# Redesigning a minibinder for a Vampirovibrio protein

The target is a cyclic nucleotide-binding domain-containing protein from Vampirovibrio.

Target sequence: MMDKVIQHFGKGETIFPEGTKGDRIYRIISGEVLICKKGVQGKTIPITKLGEGEIFGEMYLFDGSGSRSASVVAASDLKVEVYFEDEIQAELINAPPEVQQMLTSFTNRLKNTTGNFASLFKEKMIVELPDGTMKVVDGQ

Starting binder: QKRGRFLALILLSQSKRMKKYLKEMKKALREEIEDEDVDEDDEEEYEDMREIIKEEQKEYDIDEDAIKKIIKKNQ

This is the structural model for those sequences.
Amino acid sequence: MMDKVIQHFGKGETIFPEGTKGDRIYRIISGEVLICKKGVQGKTIPITKLGEGEIFGEMYLFDGSGSRSASVVAASDLKVEVYFEDEIQAELINAPPEVQQMLTSFTNRLKNTTGNFASLFKEKMIVELPDGTMKVVDGQ
Amino acid sequence: QKRGRFLALILLSQSKRMKKYLKEMKKALREEIEDEDVDEDDEEEYEDMREIIKEEQKEYDIDEDAIKKIIKKNQ
């Protein structure tokens, strides 16, 4: 029985911190989230913003780690659909190998690209401008 | 209802995220290079990153076609 599970978050709430154990995946119904990585001195580096229809929190499942590879924070009032791991595993059992391989490949490439981005700007600060765009500045 | 569509939605979301990420990295890197305070060690690091982005863009263009085929098969 697959009832729809809905959660709400307020702007600024953490959906999950980097490094914690994953057990579910989210799909955005309304609002936006920020994907963030830890930088130097405990600073948070926003990597990208996701909006309606987009899925997040899936990497822990396809990279074999079991752990959240980034923090996710609500960038607005947020409404999400929640999918628990066992629902997803049930779909994976019957998925064609090419789909399974592509999920793993994209996950690893997203992790590598995110890591390269964070490494390049680890000594910088990222600020949100009034129009909602992000700019890299020296954190000196 | 077929649950295989959720895996295709995950792939689509990952593809869109990679596209956005590559665009944002290109913009951020361009702004850093145009900063007059870039020294020689930073310049080499930025060139290395530029090459990484270029290679990832090539792979993304190839994968986008593969993803479209997967999405069609799950409709």
């Amino acid at each position: 029985m697959m009832d729809k599970v809905i959660q709400h978050f307020g702007k600024g709430e953490t959906i999950f911190p980097e490094g914690t154990k994953g057990d579910r995946i989210y799909r955005i119904i309304s609002g936006e989230v920020l994907i963030c990585k830890k930088g130097v001195q405990g600073k948070t580096i926003p990597i990208t913003k996701l909006g309606e229809g987009e899925i997040f929190g899936e990497m822990y499942l396809f990279d074999g780690s079991g752990s959240r590879s980034a923090s996710v924070v609500a960038a607005s009032d947020l409404k999400v659909e929640v999918y628990f791991e066992d629902e997803i595993q049930a779909e994976l059992i019957n998925a064609p190998p090419e789909v399974q391989q592509m999920l793993t490949s994209f996950t690893n490439r997203l992790k590598n690209t995110t890591g390269n981005f964070a490494s390049l700007f680890k000594e910088k600060m990222i600020v949100e401008l009034p129009d909602g765009t992000m700019k890299v500045v020296d954190g000196q | 209802q077929k649950r295989g569509r959720f895996l295709a939605l995950i792939l689509l979301s990952q593809s869109k995220r990679m596209k956005k990420y590559l665009k944002e990295m290109k913009k951020a890197l361009r702004e850093e290079i145009e900063d007059e305070d870039v020294d020689e060690d930073d310049e080499e690091e930025y060139e290395d990153m530029r090459e990484i982005i270029k290679e990832e863009q090539k792979e993304y263009d190839i994968d986008e076609d593969a993803i479209k085929k997967i999405i069609k098969k799950n409709q």

Every structure and every effect on binding described here is computed rather than measured.

## The helices facing target Arg109 and Phe117

The first mutant changes methionine 18 to glutamate and glutamate 32 to methionine, both in the binder's first helix. Predicted affinity stays about level, so the starting design remains the current lead. Glu18 gives up methionine's contact with target Arg109 but hydrogen-bonds to target Thr113, while Met32 adds contacts with target Lys124 and Val136. Binder Glu56 also trades its salt bridge to target Arg109 for a hydrogen bond. The gains and losses may cancel.

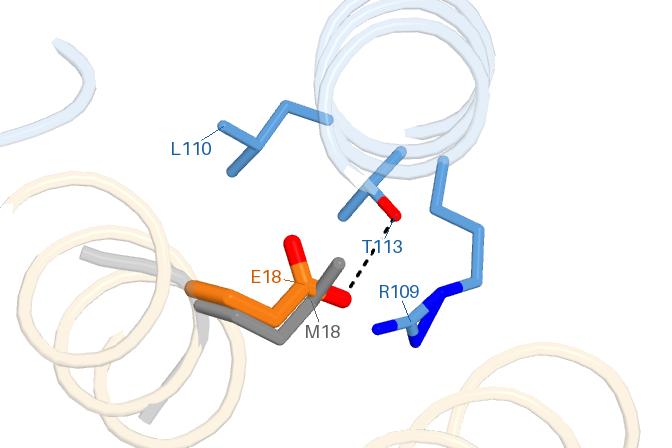
Methionine 18 to glutamate, with the old side chain gray, the new one orange, and target Arg109, Leu110 and Thr113 blue. Throughout, dashed lines are the polar contacts of just the one model drawn; a bond that most other predictions lack is treated as absent in the text.

The likely effect of alanine 28 to methionine with glutamate 56 to valine is weaker predicted binding, and neither is kept. Met28 rests against target Phe117, which alanine only grazes. On the second helix, however, Val56 makes no lasting contact, and losing the salt bridge to target Arg109 without a substitute may outweigh the added packing.

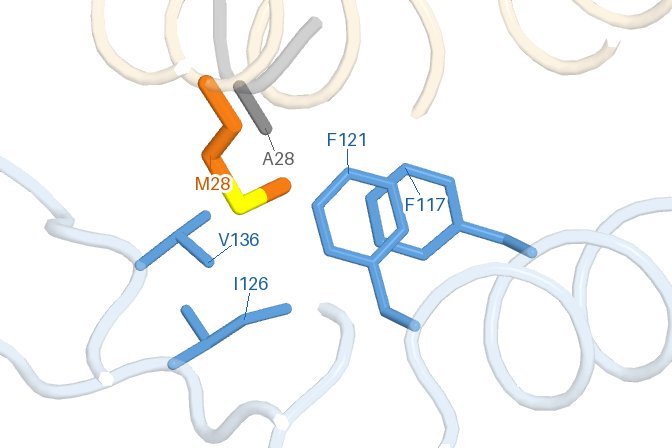
Alanine 28 to methionine, near target Phe117, Phe121, Ile126 and Val136.

Changing aspartate 63 to leucine, in the second helix, gives a mutant predicted to underperform the current lead, so it is dropped. Asp63 lies against target Phe106 and pairs with target Arg109. Leucine has no charge to offer arginine, a plausible cause, though the mutant cannot be placed reliably enough to read its contacts.

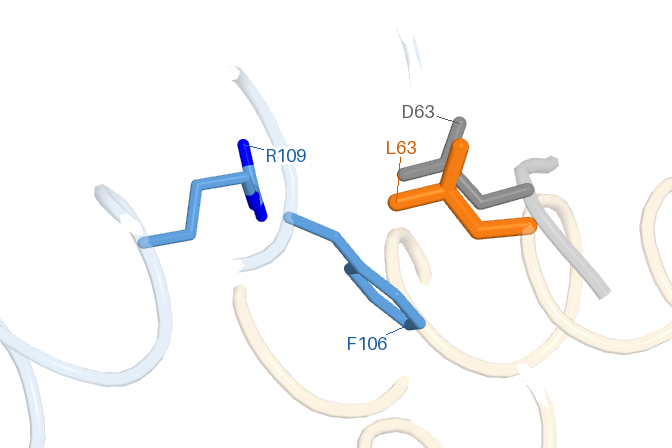
Aspartate 63 to leucine, beside target Phe106 and Arg109.

## The binder's N-terminal end and the surface around target Thr113

The binder carrying arginine 5 to lysine is expected to bind about as well as the current lead, which stays in place. Both side chains are long and positive, and from the start of the first helix each only brushes target Glu91.

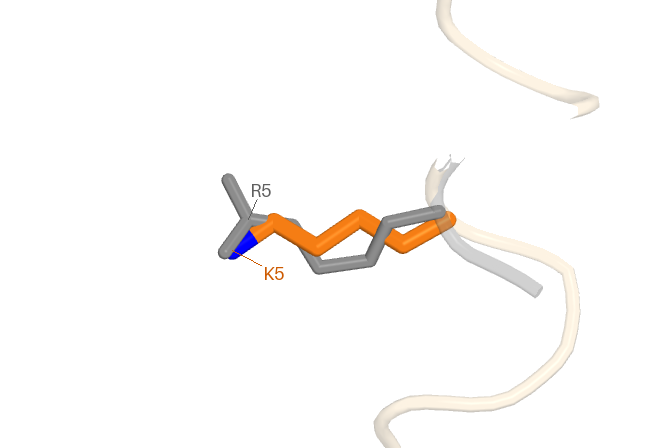
Arginine 5 to lysine, with no target residue close enough to draw.

In the model, glycine 4 to tyrosine with isoleucine 52 to tyrosine appears to leave the binder better at binding, and this mutant becomes the current lead. Both old residues hardly reach the target. Tyr4, in the opening loop, now lies against target Asn94, Ala95 and Pro96. Tyr52, in the second helix, packs against target Thr113 and hydrogen-bonds to it. A broad ring tipped with a hydroxyl seems suited to spanning these gaps, but neither replacement can be credited alone.

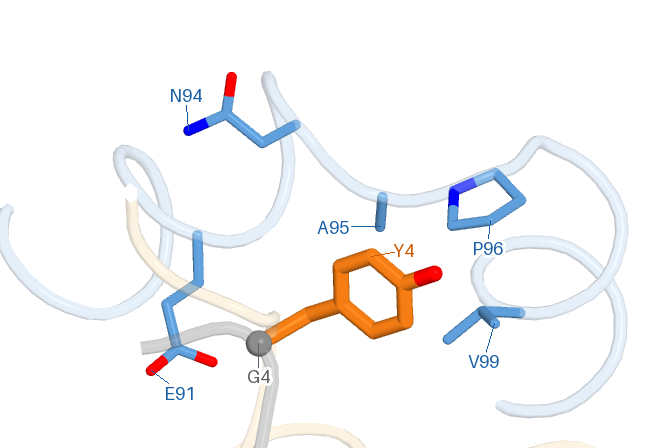
Glycine 4 to tyrosine, with target Glu91, Asn94, Ala95, Pro96 and Val99.

## Along the first helix and its neighbours

The next mutant combines tyrosine 4 to leucine, isoleucine 10 to lysine, glutamate 24 to arginine and methionine 25 to glutamate. The predicted outcome is a steep decline in binding, and the set is discarded. No dependable bound arrangement emerges, leaving only the old contacts as clues. Binder Ile10 sits among target Ile55, Glu58, Phe62 and Leu103, and binder Met25 meets target Thr113 and Phe117. Burying charges at these largely nonpolar sites is probably costly, as removing the ring at position 4 may be.

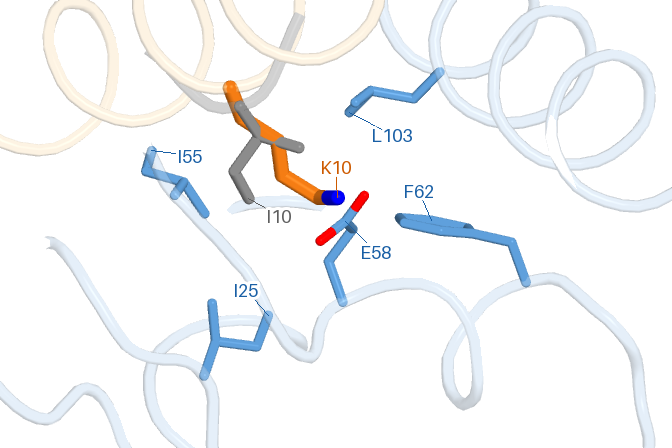
Isoleucine 10 to lysine, among target Ile25, Ile55, Glu58, Phe62 and Leu103.

With lysine 16 to glutamate and methionine 25 to glutamine, predicted affinity goes down, and the current lead stands. Position 16 has little contact to lose. Gln25 leaves target Thr113 and Phe117 for target Ile126, while binder Ala28 and Glu32 lose touch with target Phe117 and Phe121, respectively. A polar amide may hold this aromatic patch less well than methionine does.

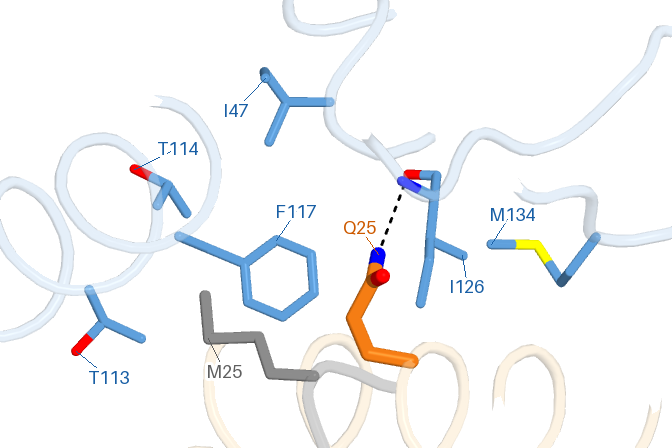
Methionine 25 to glutamine, with target residues including Thr113, Phe117 and Ile126.

The expected effect of arginine 17 to methionine, methionine 25 to glutamate, tyrosine 52 to tryptophan and isoleucine 70 to proline is much weaker binding, so none carries forward. The mutant's position on the target is uncertain, and several causes are possible. Met17 cannot form arginine's salt bridge to target Glu58, Glu25 brings charge to a site facing target Phe117, and Trp52 lacks tyrosine's hydroxyl. Pro70 may also distort the second helix where it meets target Val99 and Met102.

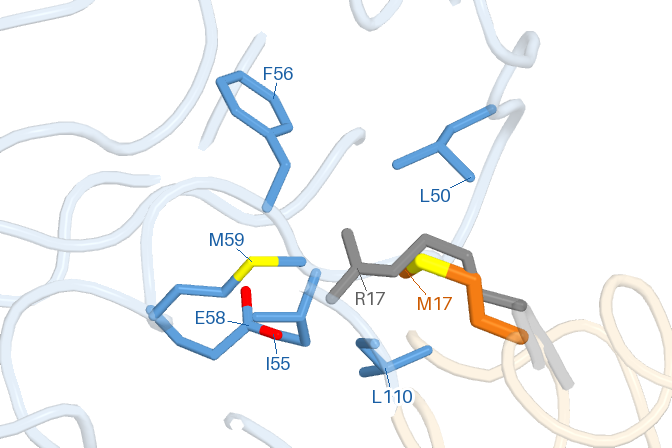
Arginine 17 to methionine, with target residues including Leu50, Ile55, Glu58 and Leu110.

Phenylalanine 6 to leucine, paired with glutamate 31 to glutamine, is predicted to outperform the current lead, and both are kept. Leu6 retains contact with target Tyr83 and a backbone hydrogen bond to target Glu91, while its other packing shifts from target Ile55 and Ile88 to Glu87 and Glu91. Binder Tyr4 gains target Glu91 and Val99, and binder Ile10 gains target Ile25. The smaller leucine may let its neighbours settle closer. Position 31 makes no lasting contact either way, though an indirect contribution remains possible.

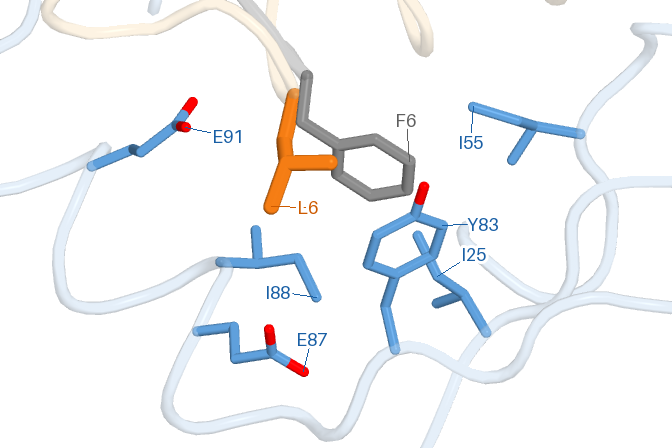
Phenylalanine 6 to leucine, with target residues including Tyr83, Glu87, Ile88 and Glu91.

The binder carrying arginine 17 to glutamine, tyrosine 21 to glutamate, glutamate 24 to glutamine and alanine 28 to valine is modelled as binding better, and it becomes the current lead. Gln17 gives up the salt bridge to target Glu58 and a hydrogen bond to the backbone of target Ile55, but lies against target Thr48, Leu50 and Leu110. Glu21 forms hydrogen bonds to target Thr114, which tyrosine merely touches. Gln24 and Val28 both meet target Phe117. The new hydrogen bonds may repay the lost ones, although the replacements cannot be judged separately.

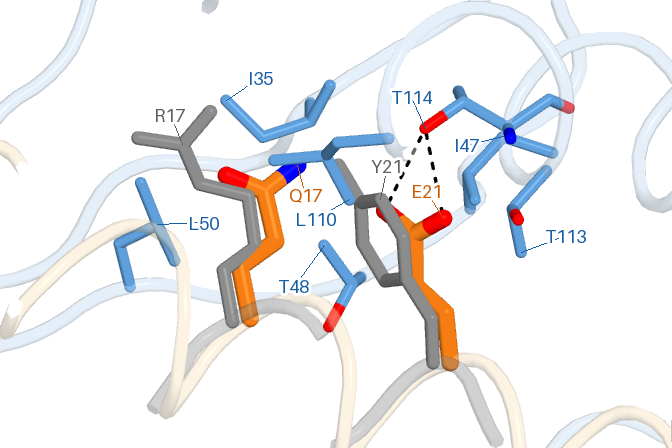
Tyrosine 21 to glutamate and arginine 17 to glutamine, with target residues including Thr48, Leu50, Leu110 and Thr114.

## The nonpolar patches at target Val99 and Phe117

In the model, lysine 2 to arginine, methionine 25 to glutamine, glutamate 32 to lysine and isoleucine 70 to lysine appear to weaken binding, and they are set aside. Position 2, in the opening loop, stays unengaged, and Gln25 keeps target Phe117 but loses Asn116. Reversing the charge at position 32 removes a salt bridge to target Lys124, while Lys70 trades target Val99 for Glu98. The lost ion pair and poorer nonpolar packing could both contribute.

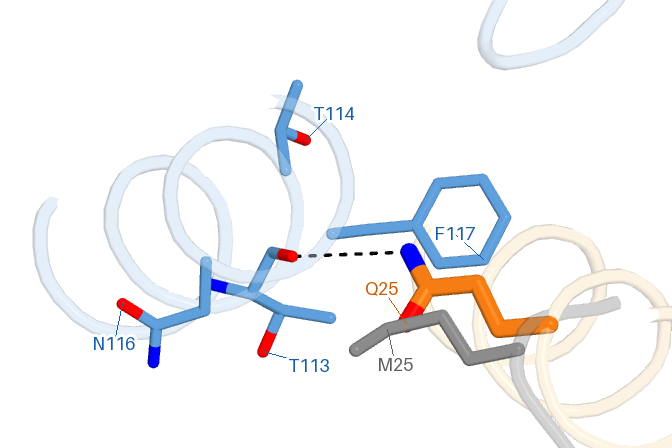
Methionine 25 to glutamine, beside target Thr113, Thr114, Asn116 and Phe117.

Another mutant changes glutamine 24 to glutamate and isoleucine 70 to valine. The computed outcome is essentially no change in binding, so the current lead is retained. Glu24 still touches target Phe117, and Val70 still covers target Val99 and Met102. A slightly shorter nonpolar side chain seems sufficient there.

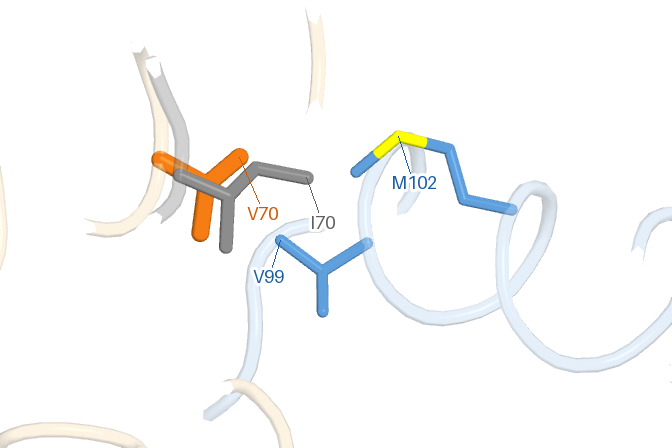
Isoleucine 70 to valine, beside target Val99 and Met102.

With methionine 25 to phenylalanine and glutamate 45 to leucine, predicted affinity is roughly flat, and neither is adopted. Phe25 meets target Asn116 and Phe117 as methionine does, suggesting that either hydrophobic side chain can serve. Position 45, in the second helix, has no stable contact before or after.

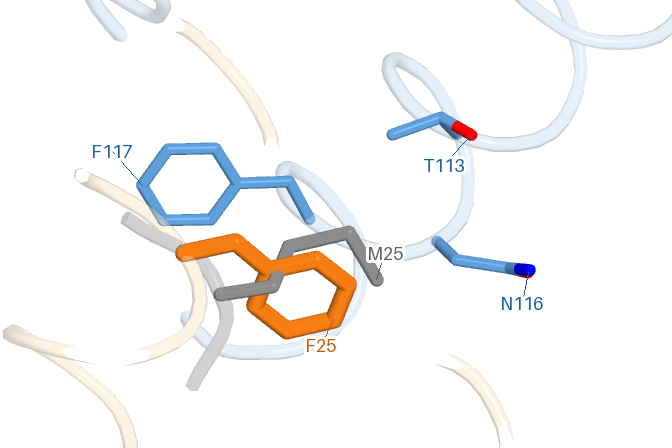
Methionine 25 to phenylalanine, near target Thr113, Asn116 and Phe117.

## Around target Phe106, Arg109 and Glu58

The predicted effect of tyrosine 60 to histidine, in the second helix, is stronger binding, and this mutant becomes the current lead. Both rings lie against target Phe106. Elsewhere, binder Leu6 trades packing against target Glu91 for Ile88, binder Leu7 loses target Val99, and binder Glu32 adds packing against target Lys124. The gain belongs to this one replacement, but the contacts do not clearly explain it.

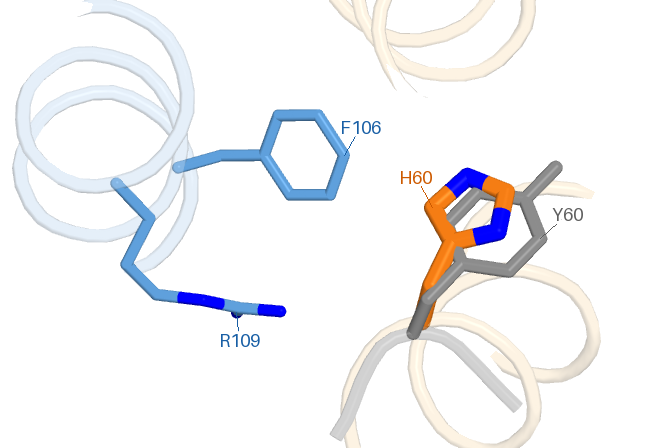
Tyrosine 60 to histidine, beside target Phe106 and Arg109.

Methionine 49 to tyrosine with aspartate 63 to tyrosine, both in the second helix, is predicted to underperform the current lead and is dropped. Tyr49 preserves contact with target Asn116 and Leu120. Tyr63 touches target Met102, Phe106 and Arg109 and hydrogen-bonds to target Ser105, but the salt bridge is gone. Together with the earlier leucine replacement, this suggests that negative charge matters more than added bulk at position 63.

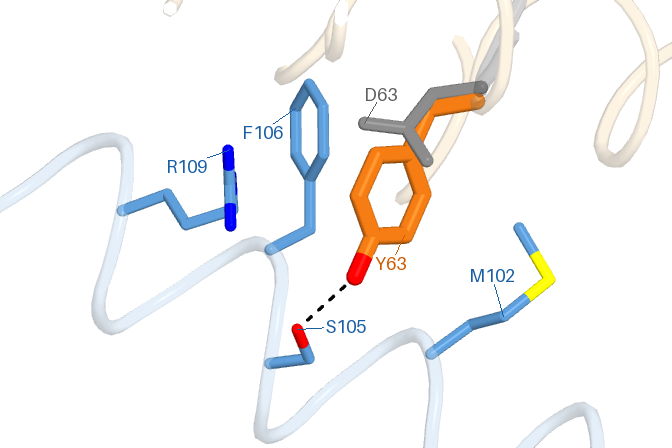
Aspartate 63 to tyrosine, with target Met102, Ser105, Phe106 and Arg109.

The binder carrying glutamine 17 to lysine and glutamate 56 to phenylalanine is expected to bind far more weakly than the current lead, and it is rejected. Lys17 forms a salt bridge to target Glu58 and a hydrogen bond to the backbone of target Ile55, but leaves target Thr48 and Leu110. Phe56 touches target Arg109 and Thr113 with no charge to pair, and binder Ile10 loses target Ile55. Since Val56 also accompanies a decline, removing that carboxylate is a reasonable suspect, though it is never tested alone.

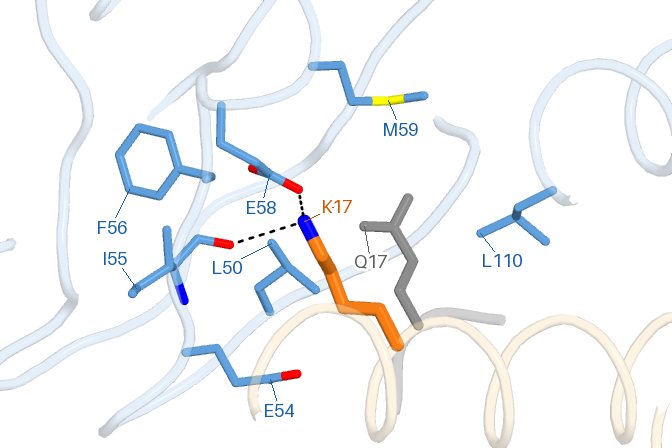
Glutamine 17 to lysine, with target residues including Leu50, Ile55, Glu58 and Leu110.

## The whole interface

The best design, predicted to bind far better than the starting binder, is: QKRYRLLALILLSQSKQMKKELKQMKKVLRQEIEDEDVDEDDEEEYEDMREYIKEEQKEHDIDEDAIKKIIKKNQ

Its new residues are Tyr4, Leu6, Gln17, Glu21, Gln24, Val28, Gln31, Tyr52 and His60, and its interface is modelled with confidence.

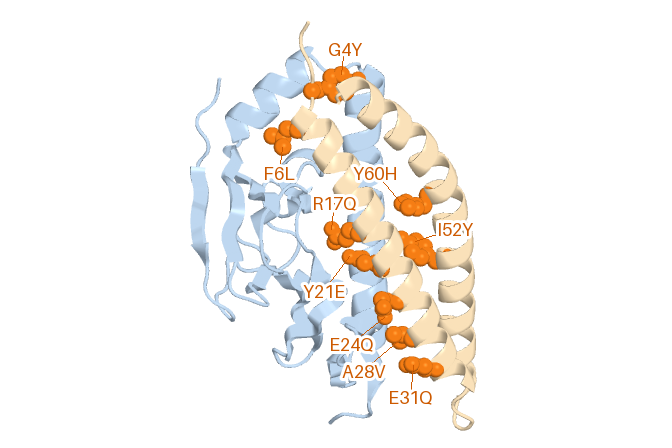
The final complex, with the target pale blue, the binder pale orange, and side chains that differ from the start as orange spheres.

The predictions favor a nonpolar stripe along the binder's first helix. Leu6, Leu7, Ile10 and Leu11 cover the target surface around Ile55, Tyr83 and Leu103, while Met25 and Val28 meet target Phe117. Phenylalanine appears acceptable at position 25, as does isoleucine or valine at position 70 on the second helix. The favored design also has tyrosines at positions 4 and 52, reaching target Pro96 and Thr113, and histidine at position 60 beside target Phe106.

Around this packing, the predictions favor well-placed polar partners: binder Gln14 hydrogen-bonded to target Glu58 and Thr107, binder Glu21 to target Thr114, and acidic residues at binder positions 56 and 63 paired with target Arg109. Neutral glutamine serves at position 17 without a salt bridge. Mostly on the evidence of combined replacements, the predictions argue against charge at position 10, glutamine or glutamate at 25, lysine or proline at 70, and exchanging the acids at 56 and 63 for uncharged side chains, even ones that touch more of the target.